# Mutating an antibody against a DUF1659 protein

One helical leucine on the target sat among aromatic side chains from both chains of the starting antibody Fv. That target was a DUF1659 domain-containing protein from Bacillota. Nothing was measured: all structures and binding outcomes were computed.

Target: MAVSTEIVRSQLQLVLENGQDEKGNTIFRTKSFNNIKITASEDQLYRVATAMAPLQQHLLYAVERNDNSILIDL

Starting antibody: VH: EVQLVESGAEVKKPGASVKVSCKASGYTFTDDVITWVRQAPGQGLEWMGWINPDEGYSNYAQRLQGRVTMTTDTSTSTAYMELRSLRSDDTAVYYCARYYIDLQTAVSIGLDPWGQGTLVTVSS VL: DIQMTQSPSSLSASVGDRVTITCRASQSVYTNLNWYQQKPGKAPKLLISAASYLQSGVPSRFSGSGSGTDFTLTISSLQPDDFATYYCQQMFYITWTFGQGTKLEIK

Folding the sequences together gives this model.
């Protein structure tokens, strides 16, 4: 039995700083963009994030890519 | 289909205020920045400012600082531009436009689409 | 603010001509330069982004080039539908500046 995975959906997330809680821990908020091209490179996605970052009120902490995969029996 | 539909033409007197609306459809309103651009008769395009609907964060052209306010209503997917203390040289067509980044290519970045434009006439 | 200067301010040309319009930024905008077409009574239409990336549905006779401060829009064989005013715009900085426009007229 040979099982492989295939990415079928990709999502870009901007992780933005959104203040601190009462204990001084940074609170984060995400802005998500669905249905990005699964073949989009990390360089392309980072370029998008850096084009958006100056237009956000809150500081960009991280750029995340979330991929959903299916398992396939070959 | 992504569309921006602006409010109707306005005639104002000097010293008054005008508020132009821009209703968005066909995309998630809070995803993309809205900008306002005006064009005086026979003249070029003048950038006025942008607003990020997600946070209400905005930036205005220096010439208009203090006279312009941009707001949004996310429940109606509508952006607003208010220009106060109107002068005759504020007579122009006022456009809203979406700052669009194509997530598929990451190089198609620009103002697309535009609203149809709102003529604001300021006359004594 | 960044100044964007287009040349020429206007020109007359015939169908089939090759037309070149230039745009100069007062300081580097790298490749964050767009071109728009505007017909009378209509909103502008995005033609080219990132200096050279042609938008979907835009005819291949349009092309863009340049980086830094000097940019060019070229129409390789002018068609009747191409008579319009063309604007460059930089979006590298947080204030988004347009050039003054180039009016392209028939003949």

Numbering is sequential along each chain. Each variant was compared with the parent sequence, the best design so far.

## Heavy-chain tryptophan 50 to methionine, glutamate 55 to tyrosine, tyrosine 99 to leucine

With these mutations, the antibody's predicted grip was about the same, so the parent sequence stayed. Heavy-chain Tyr55 replaced a salt bridge to target Arg29 with a hydrogen bond. The pose shifted, and new heavy-chain Val107 packing may have compensated.

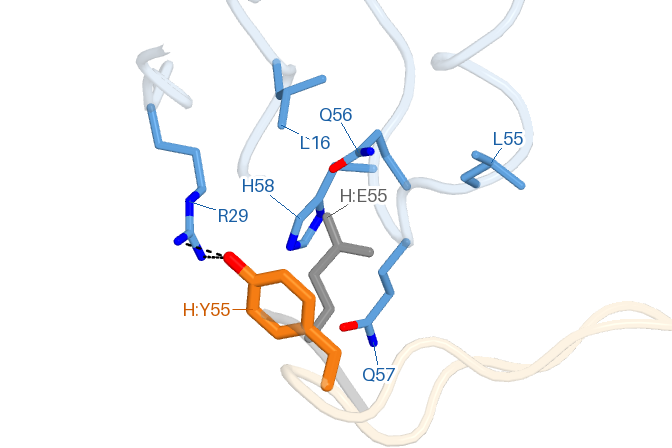
Heavy-chain glutamate 55 (gray) to tyrosine (orange), with target Arg29 and Gln57 (blue). Throughout, dashed lines are the polar contacts of just the one model drawn; the text counts only contacts that most of the models share.

## Heavy-chain alanine 106 to leucine; light-chain phenylalanine 92 to glutamine, isoleucine 94 to valine

Next to the parent sequence, this variant was predicted to bind better and was kept. Heavy-chain Leu106 reached beyond target Gln44 to Ala40, Leu45 and Val48, while light-chain Val94 settled against target Pro54. Either could have helped by burying nonpolar surface.

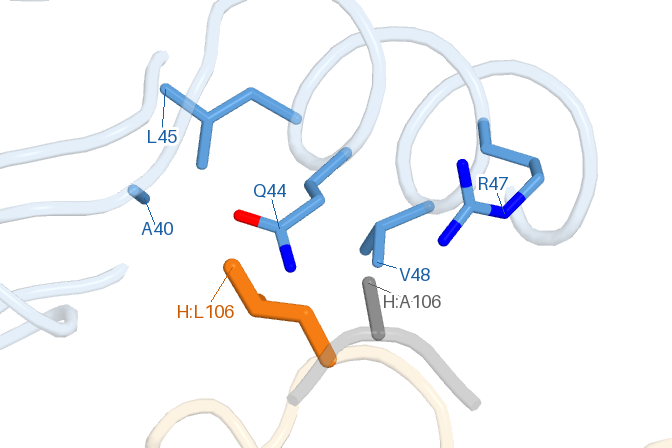
Heavy-chain alanine 106 to leucine, with target Leu45 and Val48.

## Heavy-chain asparagine 52 to threonine, aspartate 54 to tyrosine, leucine 103 to methionine

The expected effect was weaker binding. Heavy-chain Thr52 lost the hydrogen bond to target Leu55's backbone, and uncharged Tyr54 gave up salt bridges to target Arg29 and Lys31. New contacts, including methionine's with target Val48, apparently fell short.

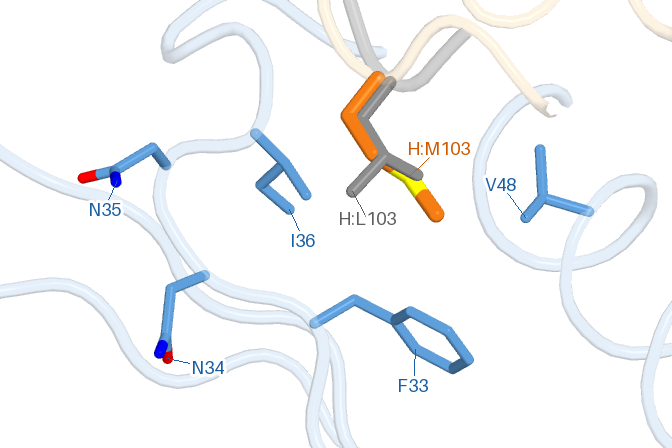
Heavy-chain leucine 103 to methionine, with target Phe33 and Val48.

## Heavy-chain leucine 103 to tryptophan; light-chain asparagine 32 to valine

These mutations enhanced predicted binding and were carried forward. The large tryptophan ring lost a backbone hydrogen bond but added target Leu12, Val48 and Met52 to existing contacts with Phe33 and Ile36. Light-chain Val32 made no lasting contact, though neither mutation was tested alone.

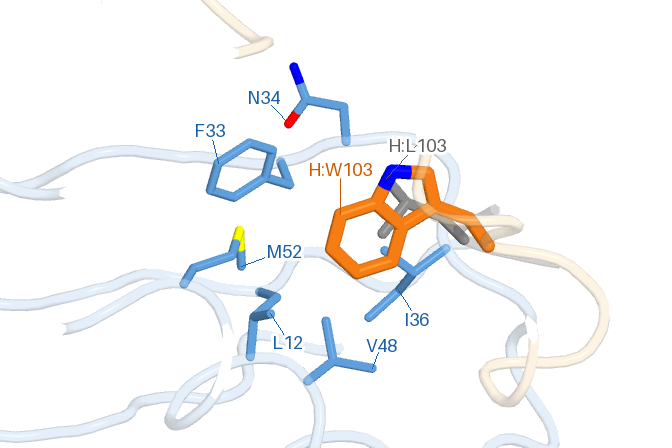
Heavy-chain leucine 103 to tryptophan, with target Leu12, Phe33 and Met52.

## Heavy-chain glutamate 55 to histidine, tryptophan 103 to phenylalanine, glutamine 104 to lysine

Modelling suggested far poorer binding, with no reliable pose. Losing heavy-chain Glu55's salt bridge to target Arg29 may have contributed.

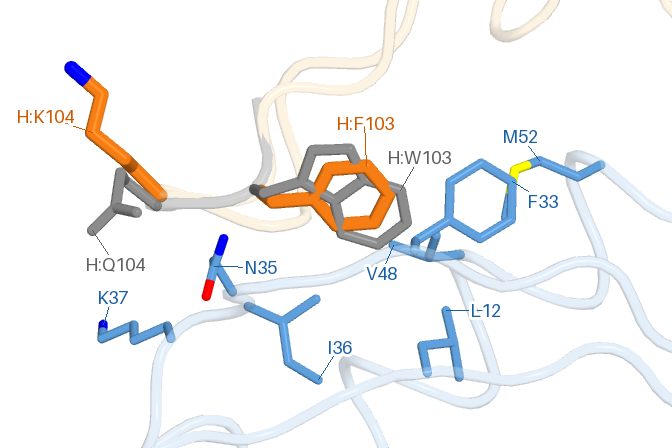
Heavy-chain tryptophan 103 to phenylalanine and glutamine 104 to lysine, with target Phe33 and Lys37.

## Heavy-chain tyrosine 99 to aspartate, glutamine 104 to arginine

The computed verdict was severe impairment, and the antibody's placement was uncertain. Tyrosine had rested against target Leu55, where a charge would probably be costly to bury.

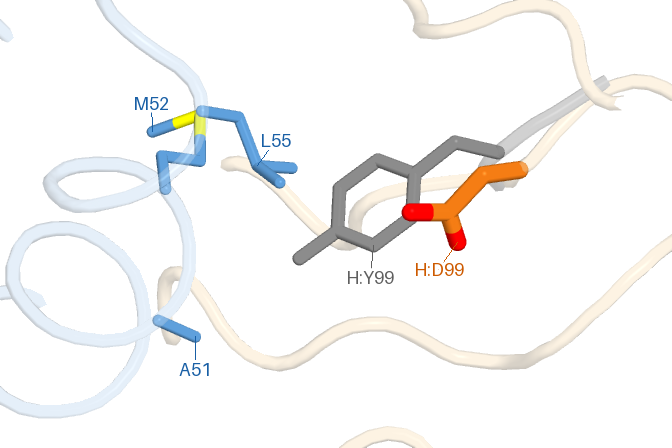
Heavy-chain tyrosine 99 to aspartate, overlaid on the parent pose, with target Met52 and Leu55.

## Heavy-chain glutamate 55 to aspartate, tyrosine 57 to lysine, glutamine 104 to glutamate

With these mutations, the modelled grip was far worse, and no dependable structure emerged. Aspartate shortened the reach toward target Arg29, while lysine replaced a ring covering target Leu55, Gln56 and Gln57.

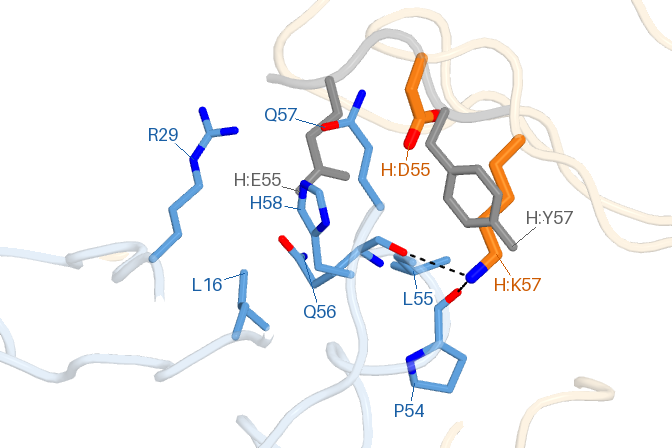
Heavy-chain tyrosine 57 to lysine and glutamate 55 to aspartate, with target Arg29 and Gln57.

## Heavy-chain aspartate 54 to proline, glutamate 55 to serine, tyrosine 99 to phenylalanine

Against the parent sequence, this variant was predicted to bind far worse. Its pose was unresolved, but removing both acidic partners of target Arg29 plausibly hurt.

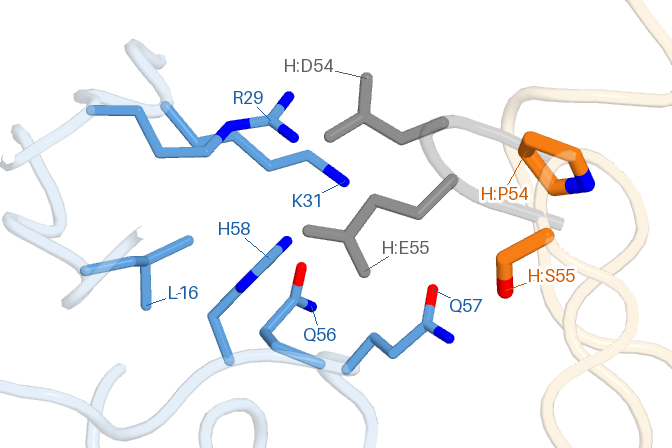
Heavy-chain glutamate 55 to serine and aspartate 54 to proline, with target Arg29 and Lys31.

## Heavy-chain glutamate 55 to arginine, valine 107 to phenylalanine, isoleucine 109 to leucine

The expected result was much weaker binding, without a trustworthy pose. Reversing the charge beside target Arg29 may have turned attraction into repulsion.

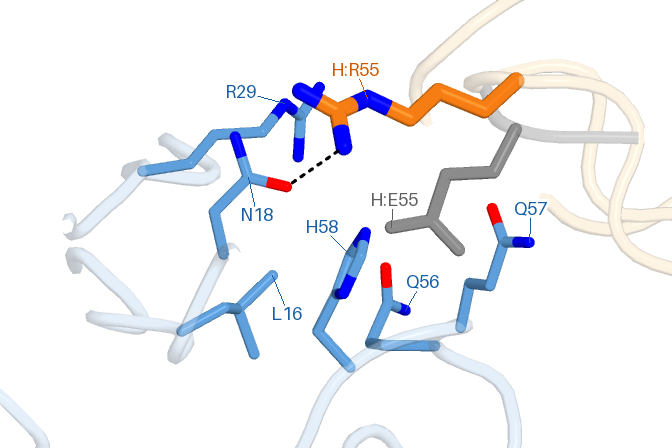
Heavy-chain glutamate 55 to arginine, with target Arg29 and Gln57.

## Heavy-chain asparagine 52 to tyrosine, aspartate 54 to glutamate, tyrosine 99 to leucine

A large predicted impairment followed, leaving the new contacts unknown. Heavy-chain Asn52 had hydrogen-bonded to target Lys31 and Leu55's backbone, in a space perhaps too tight for tyrosine.

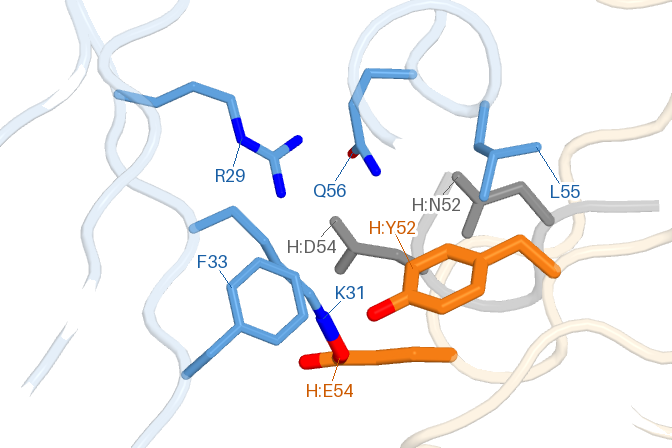
Heavy-chain asparagine 52 to tyrosine and aspartate 54 to glutamate, with target Lys31 and Leu55.

## Heavy-chain glutamate 55 to leucine, tryptophan 103 to methionine, valine 107 to leucine

Calculations pointed to much poorer binding and no settled pose. Losing both a salt bridge and the tryptophan's broad packing was a possible cause.

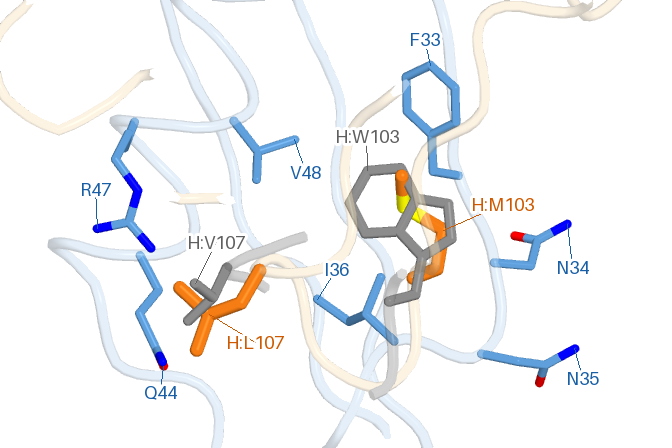
Heavy-chain tryptophan 103 to methionine and valine 107 to leucine, with target Phe33 and Arg47.

## Heavy-chain glutamate 55 to serine; light-chain tryptophan 96 to glutamate

The predicted verdict was a steep loss of binding, with the geometry in doubt. Serine could not keep the salt bridge to target Arg29, and glutamate probably suited target Leu55 less than tryptophan had.

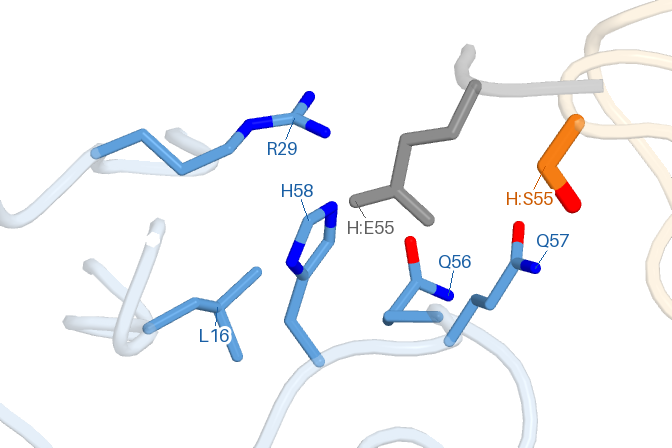
Heavy-chain glutamate 55 to serine, with target Arg29 and Gln57.

## Heavy-chain tyrosine 99 to arginine, isoleucine 101 to phenylalanine

With this pair, the computed grip was far worse. Phenylalanine preserved contacts with target Val48 and Met52, while arginine lay against target Met52 and Leu55, likely poor surroundings for a charge.

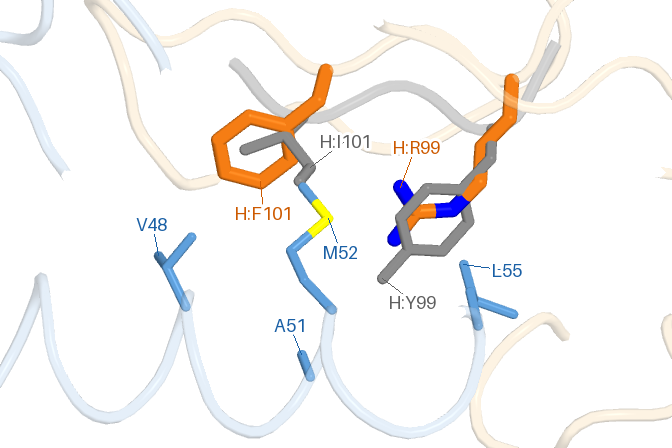
Heavy-chain isoleucine 101 to phenylalanine and tyrosine 99 to arginine, with target Met52 and Leu55.

## Heavy-chain tryptophan 50 to phenylalanine, tyrosine 57 to valine, leucine 106 to isoleucine

This variant was predicted to bind about as well as the parent sequence, which stayed. In a shifted pose, heavy-chain Phe50 and Val57 still covered target Leu55. Isoleucine lost most of leucine's packing, perhaps offset by new polar contacts with target Lys31 and Lys37.

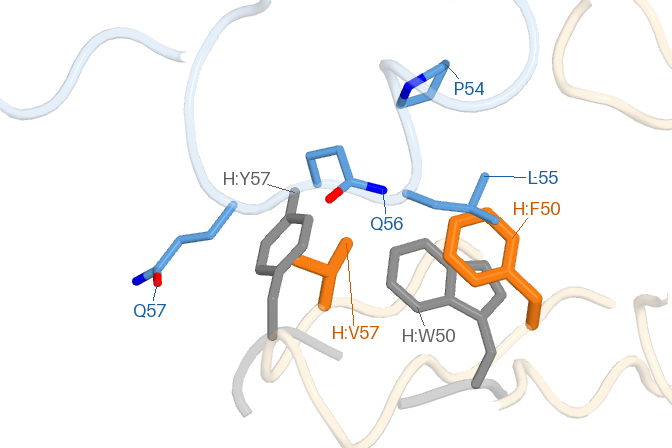
Heavy-chain tyrosine 57 to valine and tryptophan 50 to phenylalanine, with target Leu55 and Gln57.

## Heavy-chain aspartate 54 to glycine, leucine 106 to tryptophan

Binding was expected to weaken sharply, and no convincing pose appeared. Glycine removed salt bridges to target Arg29 and Lys31, and tryptophan may have overcrowded leucine's niche.

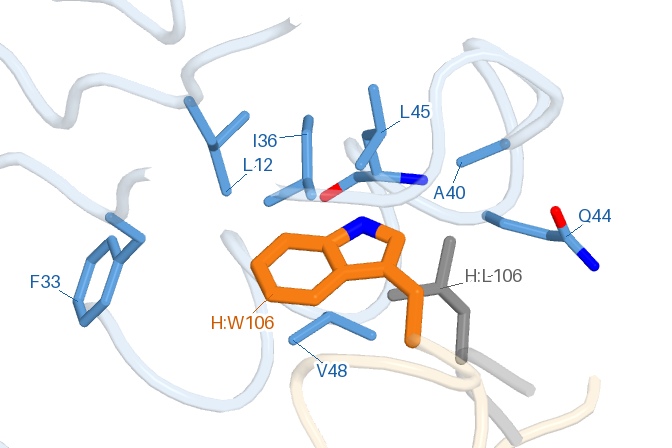
Heavy-chain leucine 106 to tryptophan, with target Gln44, Leu45 and Val48.

## Heavy-chain tyrosine 99 to valine, isoleucine 101 to valine, tryptophan 103 to phenylalanine

These mutations enhanced modelled binding, giving a new parent sequence. The pose shifted, and both valines made less contact than their predecessors. Heavy-chain Phe103 kept tryptophan's partners, added target Leu45 and Ala49, and formed a backbone hydrogen bond with target Lys37.

Shrinking these side chains together may have seated the ring deeper. The same phenylalanine had appeared in a far worse variant, so context evidently mattered.

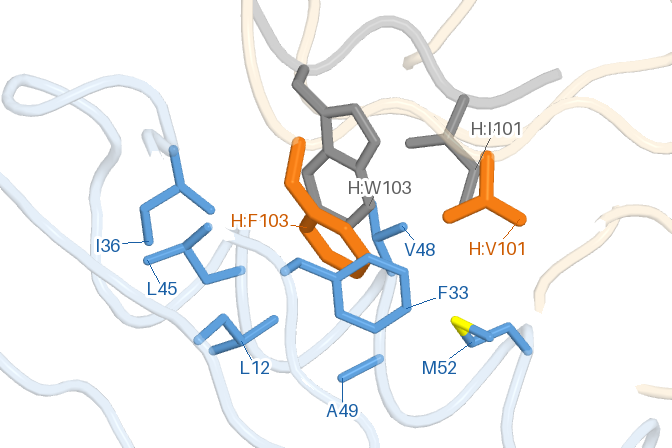
Heavy-chain tryptophan 103 to phenylalanine and isoleucine 101 to valine, with target Leu45, Ala49 and Met52.

## Heavy-chain glutamate 55 to histidine, glutamine 104 to lysine, leucine 106 to valine

Modelling suggested essentially unchanged binding, so the parent sequence stayed. In that parent, heavy-chain Glu55 had already lost its salt bridge and Leu106 its packing, perhaps leaving little to lose. Histidine still touched target Gln57 and hydrogen-bonded to target Leu55's backbone.

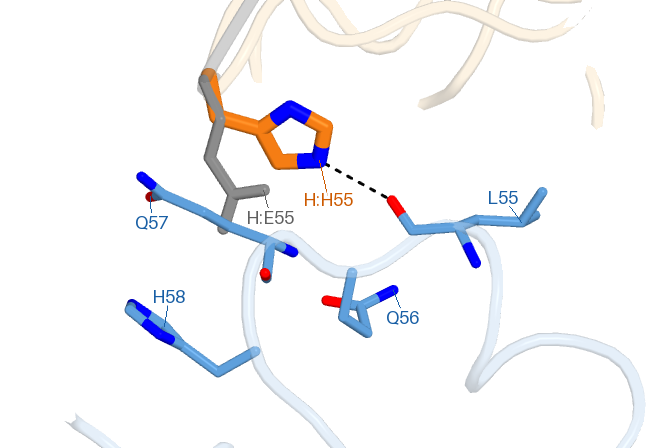
Heavy-chain glutamate 55 to histidine, with target Leu55 and Gln57.

## Heavy-chain tyrosine 57 to alanine, phenylalanine 103 to tryptophan; light-chain tyrosine 30 to proline

The computed verdict was major impairment. Tryptophan reached only target Phe33 and Ile36, alanine uncovered target Leu55 and Gln56, and proline lost contact with target Arg47. Salt bridges to target Arg29 and Lys31 returned but apparently could not replace that packing.

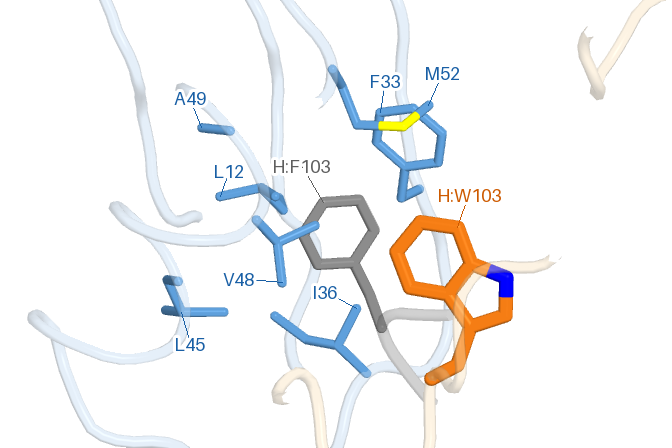
Heavy-chain phenylalanine 103 to tryptophan, with target Phe33 and Ile36.

## The resulting design

The best design carried heavy-chain Val99, Val101, Phe103 and Leu106 with light-chain Val32, Gln92 and Val94. It was predicted to bind far better than the starting antibody, with moderate confidence in its interface.

Final sequence: VH: EVQLVESGAEVKKPGASVKVSCKASGYTFTDDVITWVRQAPGQGLEWMGWINPDEGYSNYAQRLQGRVTMTTDTSTSTAYMELRSLRSDDTAVYYCARVYVDFQTLVSIGLDPWGQGTLVTVSS VL: DIQMTQSPSSLSASVGDRVTITCRASQSVYTVLNWYQQKPGKAPKLLISAASYLQSGVPSRFSGSGSGTDFTLTISSLQPDDFATYYCQQMQYVTWTFGQGTKLEIK

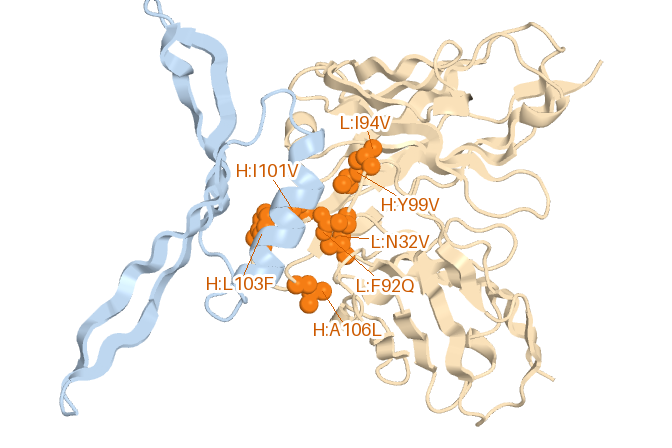
The final complex, with the target pale blue, the antibody pale orange and mutated side chains as orange spheres.

## What this target wants

The predictions favored an aromatic ring at heavy-chain 103, in the target's hydrophobic pocket around Phe33, Ile36, Val48 and Met52. Phenylalanine fared best when accompanied by valines at heavy-chain 99 and 101.

They also favored nonpolar cover for target Leu55, supplied by heavy-chain Val33, Trp50 and Tyr57 and light-chain Trp96. Polar heavy-chain Asn52, Glu55 and Gln104 hydrogen-bonded to the target's backbone, while heavy-chain Val107 and Ile109 and light-chain Tyr30 and Val32 lined its helical surface.

The changes to avoid, all inferred from combined mutations, were charges at heavy-chain 99 or light-chain 96, loss of heavy-chain Asn52, and a bulky ring at heavy-chain 106. Every variant replacing heavy-chain Asp54 also fared worse, although the final modelled interface did without its salt bridges.